Mutating a nanobody against a Virgibacillus DUF1811 family protein

Target, a DUF1811 family protein from Virgibacillus: MAHPYKRYSIEQLQAEEELLREKLQKAEALGQRNYIAVHRRKIEIVRSYMLDASAFRPGDMRELKEDHEHYFKIDEVSGVVAWGHRIHKGNHETSGEREAVLLDLLGEKSK

Starting nanobody, numbered sequentially rather than by an antibody scheme: DVQLVESGGGLVQPGGSLRLSCAASESIDFLDVMAWYRQGPGEQRELVAVITGDGSTGYADSVKGRFTISRDNAKNMVYLLMSNLRPEDTAVYYCNRFNEGPWGQGTQVTVSS

Predicted structure:
Amino acid sequence: MAHPYKRYSIEQLQAEEELLREKLQKAEALGQRNYIAVHRRKIEIVRSYMLDASAFRPGDMRELKEDHEHYFKIDEVSGVVAWGHRIHKGNHETSGEREAVLLDLLGEKSK
Amino acid sequence: DVQLVESGGGLVQPGGSLRLSCAASESIDFLDVMAWYRQGPGEQRELVAVITGDGSTGYADSVKGRFTISRDNAKNMVYLLMSNLRPEDTAVYYCNRFNEGPWGQGTQVTVSS
């Protein structure tokens, strides 16, 4: 019997996202920058759990939702995190150190 | 508002082991992705390891196979077990939520004969 990794169902994850978005709205209204960042990250994590991680594969070149100047080239996926490097769209050079990115922050595959 | 305090660093010989600890002032839950970073002399801070709430882990290539990240949510702790240490592992090690600042003081690891 495979070990079932199961904290939440999809319905429970959707409900959790809704609660986090309420907390985010309150933090935004109060100008609480540290809480805003925390709630946004947790929303990204919840959404990453709702994705099919097997759709993200080593070798993929992906858009980044928060960086339009680079692709992200995946070399490994661990849970809801993809490891890889940013590749500059203009000159196709690898930028920076190997990093980890939540799956929710990755967009469509590039050609 | 979460404070993270690193400890367990020290001076160790090449090939030695250390276990770093990270104590959080507030609960760590399933939705917290935790990470260890390090910064060597004159170098940029780099990601060393991550652990997700489901227990999945990932490592920088330079430490893979030698370091193990773990977490104990009931104790609000994150750990980094470092084995087969090398001089290039010398750095200040920081614990944090993944891609979050601000940074604590860290804990110094020095690998020297």

All structures and binding effects here are computed, not measured.

Under the first candidate, p.Gly53Ser/p.Asp54Ser/p.Tyr59Arg, interaction with the target is predicted to be strongly disfavoured. In the starting binder's CDR2, Gly53 lies near target Tyr5 and Tyr49, Asp54 rests against Tyr49 with a backbone hydrogen bond, and Tyr59 makes a backbone hydrogen bond with target Arg98. The variant cannot be placed reliably, and no single mutation can be blamed. The start remains the working design.

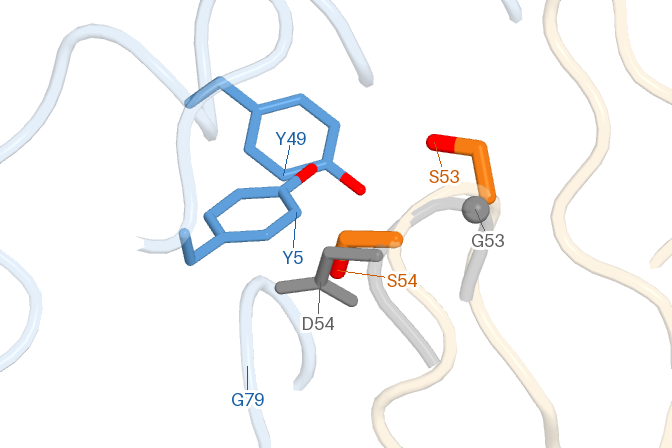
Mutations p.Gly53Ser/p.Asp54Ser laid onto the earlier pose, with old side chains gray, new ones orange, and target Tyr5, Tyr49 and Gly79 blue. Each close-up shows one of several predicted models, with close polar atoms joined by dashes; a bond that most other predictions lack is treated as absent in the text.

The p.Leu31Ala/p.Val33Thr/p.Gly53Met candidate is expected to associate far less readily than the working design. In CDR1, Leu31 sits against target Glu16, Lys42 and Val46, and Val33 against target Ile45. Alanine and threonine would offer these helices less nonpolar surface, and methionine may crowd CDR2, but there is no dependable structure to check this.

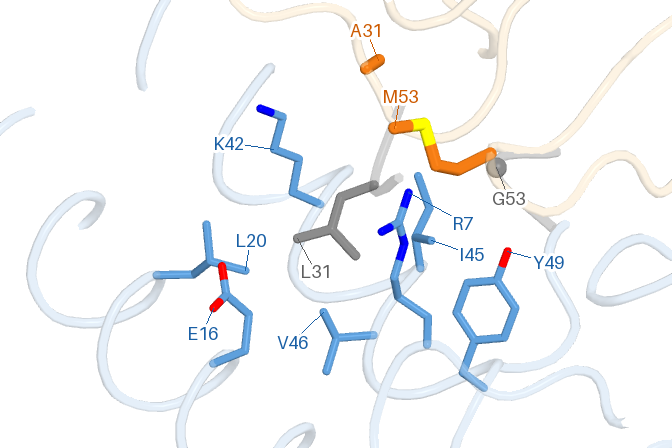
Mutations p.Leu31Ala/p.Gly53Met laid onto the earlier pose, near target Glu16, Lys42, Val46 and Tyr49.

The computed binding call for p.Leu31His/p.Gly58Tyr/p.Phe98Lys is a large loss, with no trustworthy pose. Besides making binder position 31 more polar, it puts a ring where CDR2 Gly58 skims target Ser78 and Trp83, and a charge where CDR3 Phe98 covers target Ala100 and Leu102. Any of these could be costly.

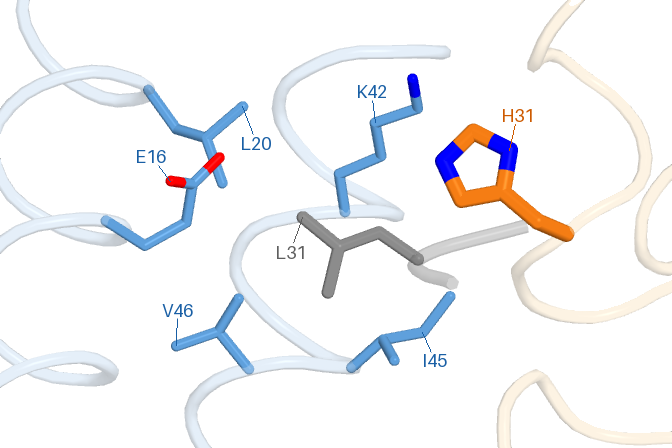
Mutation p.Leu31His laid onto the earlier pose, near target Glu16, Lys42 and Val46.

In the model, p.Gly53Glu leaves the binder holding the target far less tightly. Where glycine hardly reached, glutamate meets target Pro4, Tyr5 and Tyr49 and hydrogen-bonds to the Tyr5 backbone. However, binder Asp29 loses its salt bridge to target Lys42, binder Phe30 leaves target Tyr8 and Tyr49, and binder Arg97 nears the like-charged target Arg41. The local gain seems to come at the expense of CDR1.

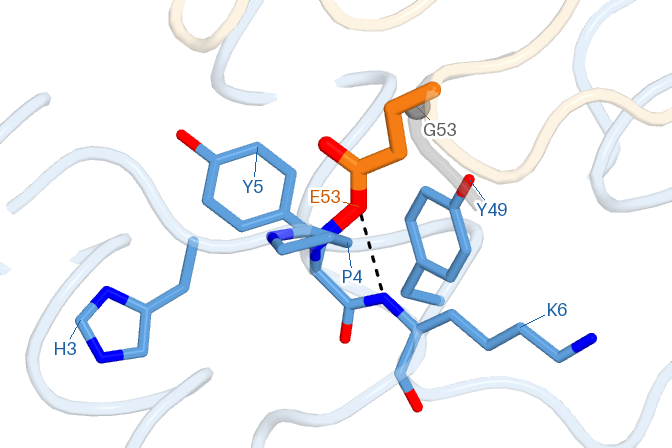
Mutation p.Gly53Glu with target Pro4, Tyr5 and Tyr49.

Predicted affinity for p.Phe30Tyr/p.Leu31Gly/p.Phe98Lys goes down sharply. The binder gains a hydroxyl on the ring facing target Tyr8 and Tyr49, loses the Leu31 side chain, and again offers lysine to a nonpolar patch. Lost hydrophobic contact is a plausible cause, although the variant's placement is uncertain.

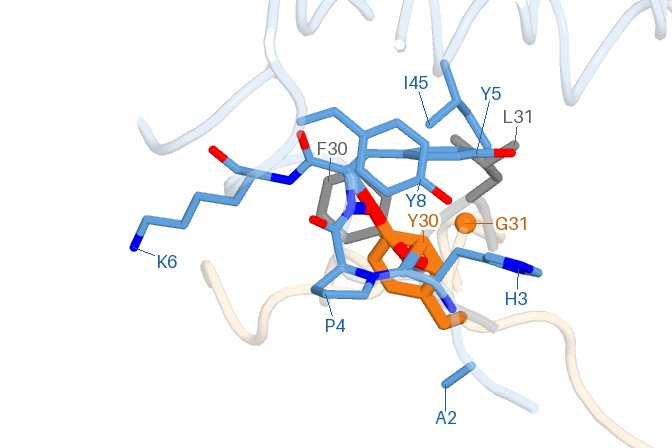
Mutations p.Phe30Tyr/p.Leu31Gly with target Tyr5, Tyr8 and Ile45.

On its own, p.Leu31Met is predicted to weaken the interaction. Methionine keeps target Glu16 and Val46 and trades Lys42 for Tyr8, while binder Asp29 and Asp32 lose their salt bridges to target Lys42. Even a conservative swap here appears to shift the loop.

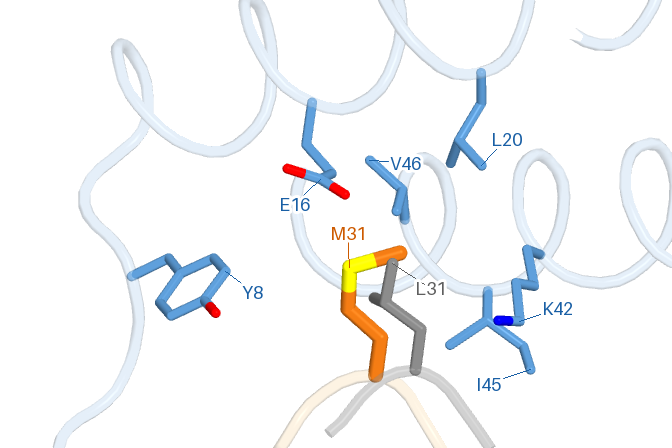
Mutation p.Leu31Met with target Tyr8, Glu16, Lys42 and Val46.

Under p.Leu31Arg, interaction is expected to be disfavoured. Arginine forms a salt bridge with target Glu16 and touches Tyr5, but gives up leucine's packing against the helices. Binder Phe30 moves from target Tyr8 and Tyr49 to His3 and Pro4, and binder Asp32 loses target Lys42. The new charge pair apparently does not repay the rearrangement.

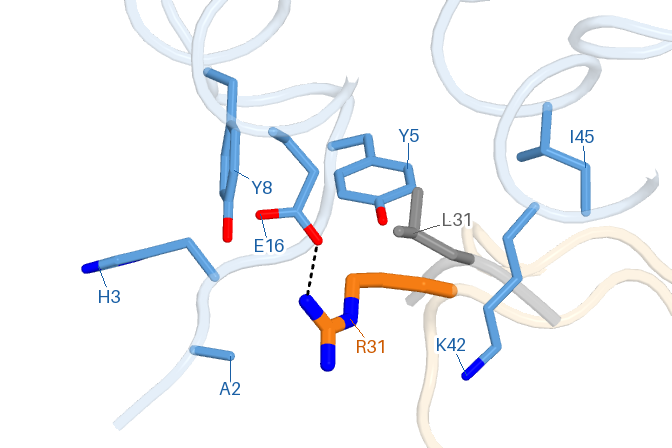
Mutation p.Leu31Arg with target Tyr5, Glu16 and Lys42.

The p.Glu100Leu candidate is modelled to associate more readily than the working design. This CDR3 glutamate only grazed target Ala37, Val38 and Arg41, whereas leucine settles against them. Despite the arginine's charge, this helical patch probably suits a nonpolar partner, which can cover the alanine, the valine and the arginine's hydrocarbon stem. The mutation is carried into the working design.

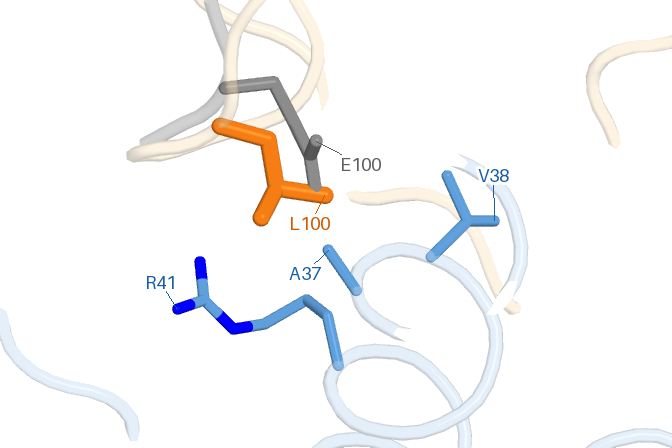
Mutation p.Glu100Leu with target Ala37, Val38 and Arg41.

The predicted binding call for p.Phe30Gln/p.Val33Ile/p.Asn99Arg is a loss. In the working design, Phe30 now touches target Tyr5, Tyr8 and Tyr49; glutamine keeps only Tyr5. Binder Ile33 stays on target Ile45. In CDR3, Arg99 replaces a scarcely engaged asparagine and pairs with target Glu66, though close to the positive target Arg41. Binder Asp54 also loses target Tyr49, so thinner contact with the tyrosines may contribute.

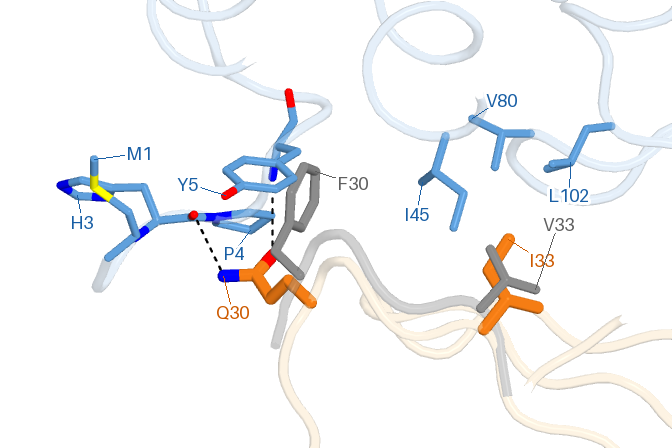
Mutations p.Phe30Gln/p.Val33Ile with target Tyr5 and Ile45.

By prediction, p.Phe30Leu leaves the binder attached less tightly. Leucine retains target Tyr8 but not Tyr5 or Tyr49, and the backbone hydrogen bond between binder Asp54 and target Tyr49 disappears. Hydrophobicity alone does not seem to replace the ring in this setting.

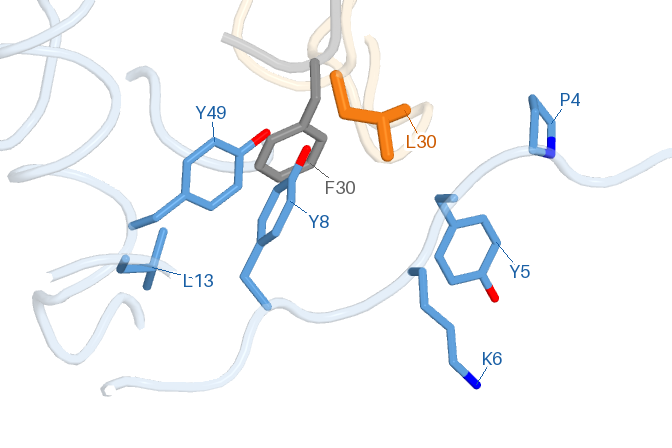
Mutation p.Phe30Leu with target Tyr5, Tyr8 and Tyr49.

Predicted affinity for p.Asp32Trp stays about the same. This CDR1 position exchanges its salt bridge to target Lys42 for broad packing across Val38, Arg41, Lys42 and Ile45. Meanwhile binder Phe30 loses target Tyr49, and binder Leu31 loses target Glu16 and Val46. The effects may cancel, and the mutation is not adopted here.

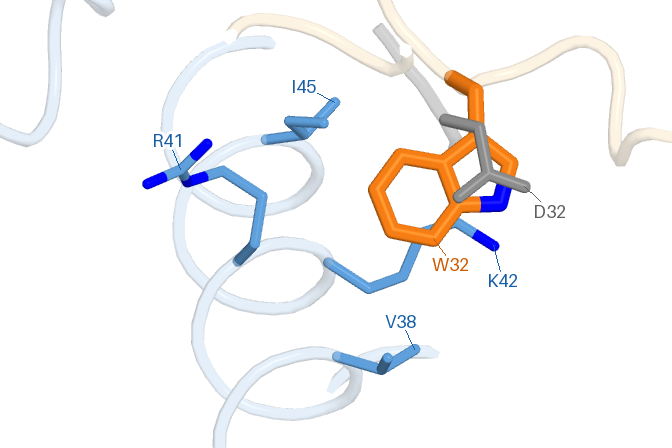
Mutation p.Asp32Trp with target Val38, Arg41, Lys42 and Ile45.

Taken together, p.Phe30Gln/p.Asp32Trp/p.Asn99Arg is predicted to strengthen the interaction. Binder Gln30 swaps aromatic packing for a hydrogen bond to the backbone of target Lys6, and binder Trp32 again spreads over the helix. Binder Arg99 forms its salt bridge with target Glu66 and, despite the like charge, lies along target Arg41 with a backbone hydrogen bond.

Tryptophan alone made no clear difference, and the other two mutations fared worse alongside p.Val33Ile, so no single mutation earns the credit. They may cooperate, since Trp32 and Arg99 both engage target Arg41. All three join Leu100 in the working design.

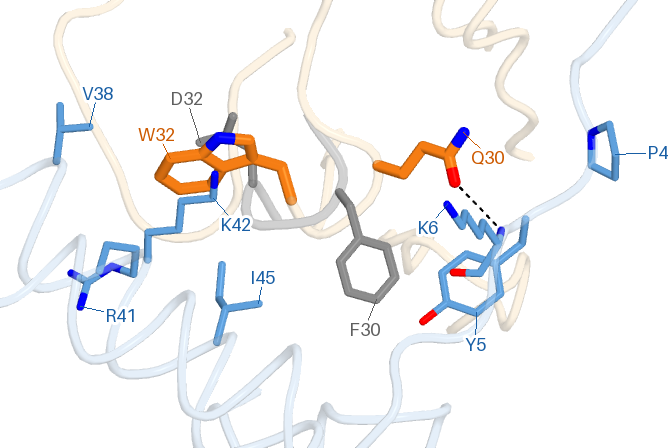
Mutations p.Phe30Gln/p.Asp32Trp with target Lys6, Val38, Arg41, Lys42 and Ile45.

Under p.Ser56Ala, interaction is expected to be essentially unaffected. Serine and alanine at this CDR2 position both only brush target Ser78 and Gly79, suggesting that the hydroxyl contributes little. The working design keeps serine.

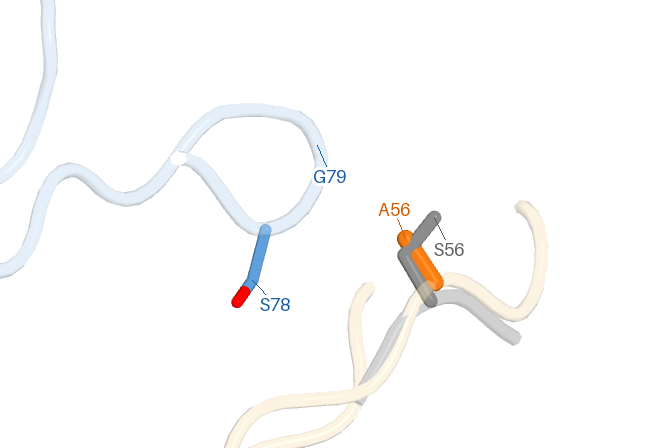
Mutation p.Ser56Ala with target Ser78 and Gly79.

The p.Val33Ile/p.Phe98Met/p.Leu100Lys candidate is predicted to associate far less readily, and it finds no convincing placement. It enlarges the side chain facing target Ile45, removes the ring over target Ala100 and Leu102, and brings a charge to target Ala37 and Val38. Lysine could also be repelled by target Arg41, but the effects cannot be separated.

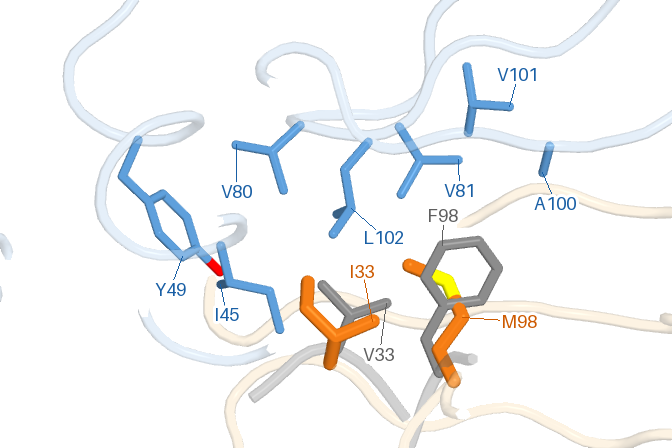
Mutations p.Val33Ile/p.Phe98Met laid onto the earlier pose, near target Ile45, Ala100 and Leu102.

The computed binding call for p.Leu31Phe is a large loss. Binder Leu31 by now nestles among target Tyr8, Leu13 and Tyr49, with a backbone hydrogen bond to Tyr49. Phenylalanine makes only glancing contact with target Tyr8 and Ile45, and binder Gln30, Asp54 and Ala74 lose contacts near the target's N-terminus. The ring is probably the wrong size or shape for the site.

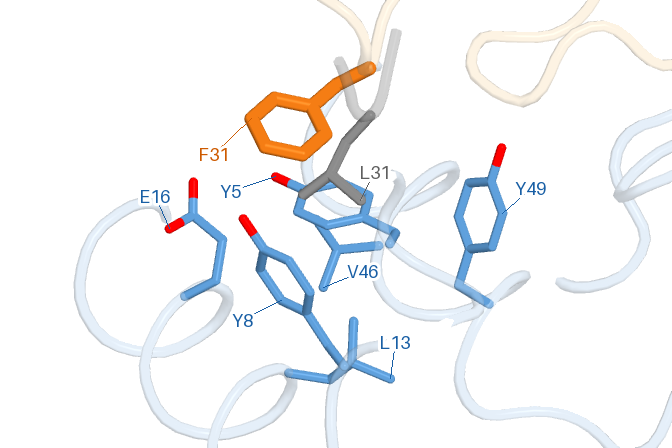
Mutation p.Leu31Phe with target Tyr8, Leu13 and Tyr49.

In the model, p.Gly58Asp leaves the binder gripping far less tightly, with no reliable complex. Glycine makes little contact with target Ser78 and Trp83, yet changing it alone is enough for the drop. There may be no room for a side chain, and nearby target Glu76 could also repel an acid.

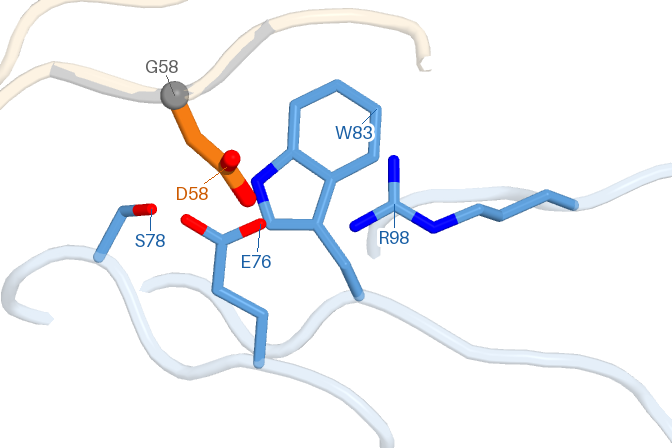
Mutation p.Gly58Asp laid onto the earlier pose, near target Glu76, Ser78 and Trp83.

Predicted affinity for p.Val50Leu/p.Thr52Gly/p.Gly58Asn falls steeply. In CDR2, Val50 leans on target Trp83, and Thr52 lies loosely beside target Tyr49 and the Ser78 to Val80 loop. The new contacts cannot be established. The result fits a need for glycine at binder position 58, though the other mutations may share the blame.

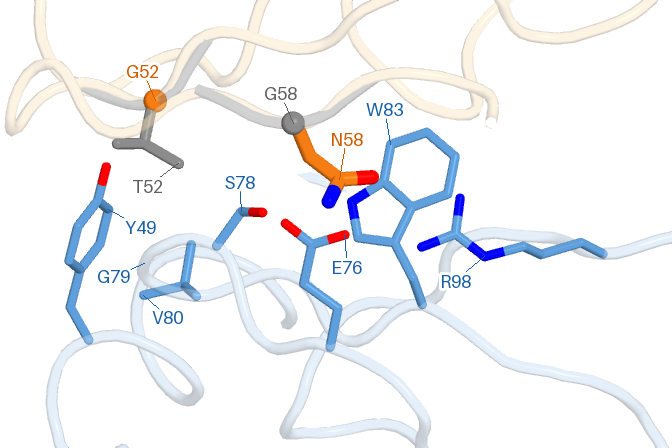
Mutations p.Thr52Gly/p.Gly58Asn laid onto the earlier pose, near target Ser78, Val80 and Trp83.

On its own, p.Asp29Glu is predicted to weaken the interaction greatly. In CDR1, Asp29 rests against target Lys42 in a salt bridge, close to the like-charged target Glu16. Glutamate preserves the charge and adds just a methylene group, yet no credible pose emerges. Length may matter, but the contacts do not explain so large a drop.

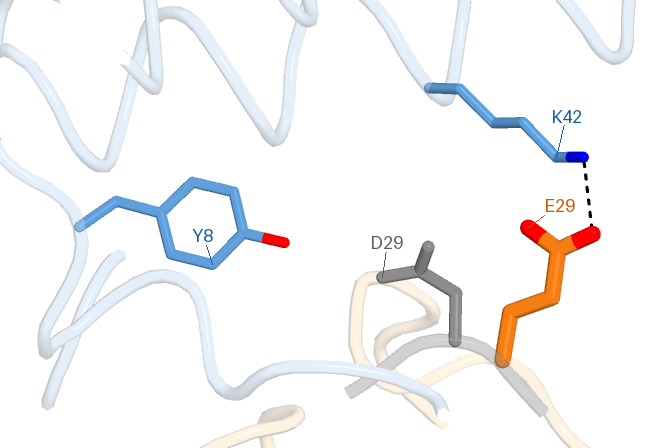
Mutation p.Asp29Glu with target Tyr8 and Lys42.

Under p.Asp29Glu/p.Leu31Ile/p.Tyr59Gln, interaction is expected to be disfavoured. Binder Glu29 keeps the salt bridge to target Lys42, and binder Gln59 keeps the backbone hydrogen bond with target Arg98. Binder Ile31 touches target Tyr8, Val46 and Tyr49 but lacks leucine's Leu13 contact and backbone hydrogen bond, which may account for some of the loss. The drop is milder than with p.Asp29Glu alone, so glutamate's cost seems to depend on context.

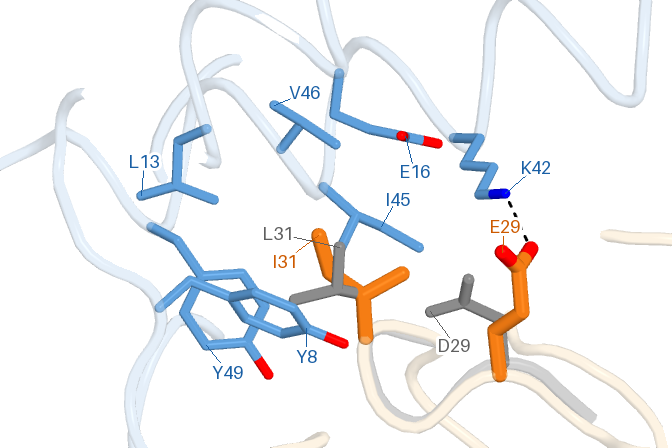
Mutations p.Asp29Glu/p.Leu31Ile with target Tyr8, Glu16, Lys42, Val46 and Tyr49.

The best design overall carries p.Phe30Gln/p.Asp32Trp/p.Asn99Arg/p.Glu100Leu. Its predicted binding is far better than the start's, and its interface is modelled with confidence.

Final sequence: DVQLVESGGGLVQPGGSLRLSCAASESIDQLWVMAWYRQGPGEQRELVAVITGDGSTGYADSVKGRFTISRDNAKNMVYLLMSNLRPEDTAVYYCNRFRLGPWGQGTQVTVSS

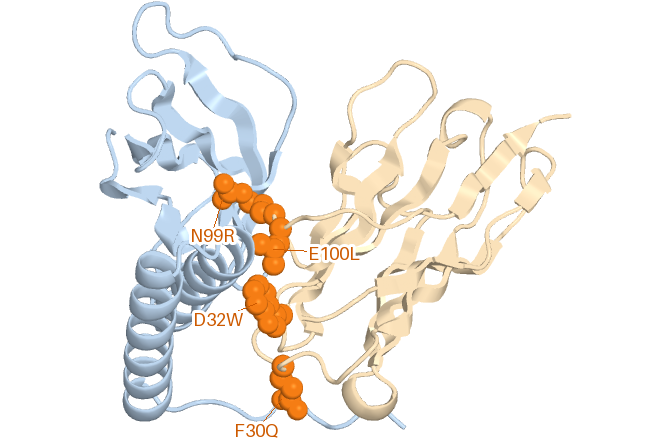
The whole final complex, with the target pale blue, the binder pale orange and the side chains of p.Phe30Gln/p.Asp32Trp/p.Asn99Arg/p.Glu100Leu as orange spheres.

The predictions favour a binder that covers the target helix from Ala37 to Tyr49 with well-fitted nonpolar side chains. Leucine at binder position 100, over target Ala37 and Val38, is the only gain traced to a single mutation. Binder Trp32 on that helix, Arg99 reaching target Glu66 and Gln30 bonding to the target backbone are favoured as a set.

They also favour keeping binder Leu31, a short acid at position 29 beside target Lys42, and glycine at positions 53 and 58. Binder Val33, Val50 and Phe98 supply hydrophobic contact with target Ile45, Trp83 and Leu102 respectively, though they were changed only in combinations. Backbone hydrogen bonds at binder Thr57 and Tyr59, and salt bridges from framework Asp61 and Lys64 to target Arg98 and Glu76, extend the modelled interface. The predictions argue against adding side chains at those glycines, putting charges on the nonpolar patches, and accepting a new local contact that displaces the rest of CDR1.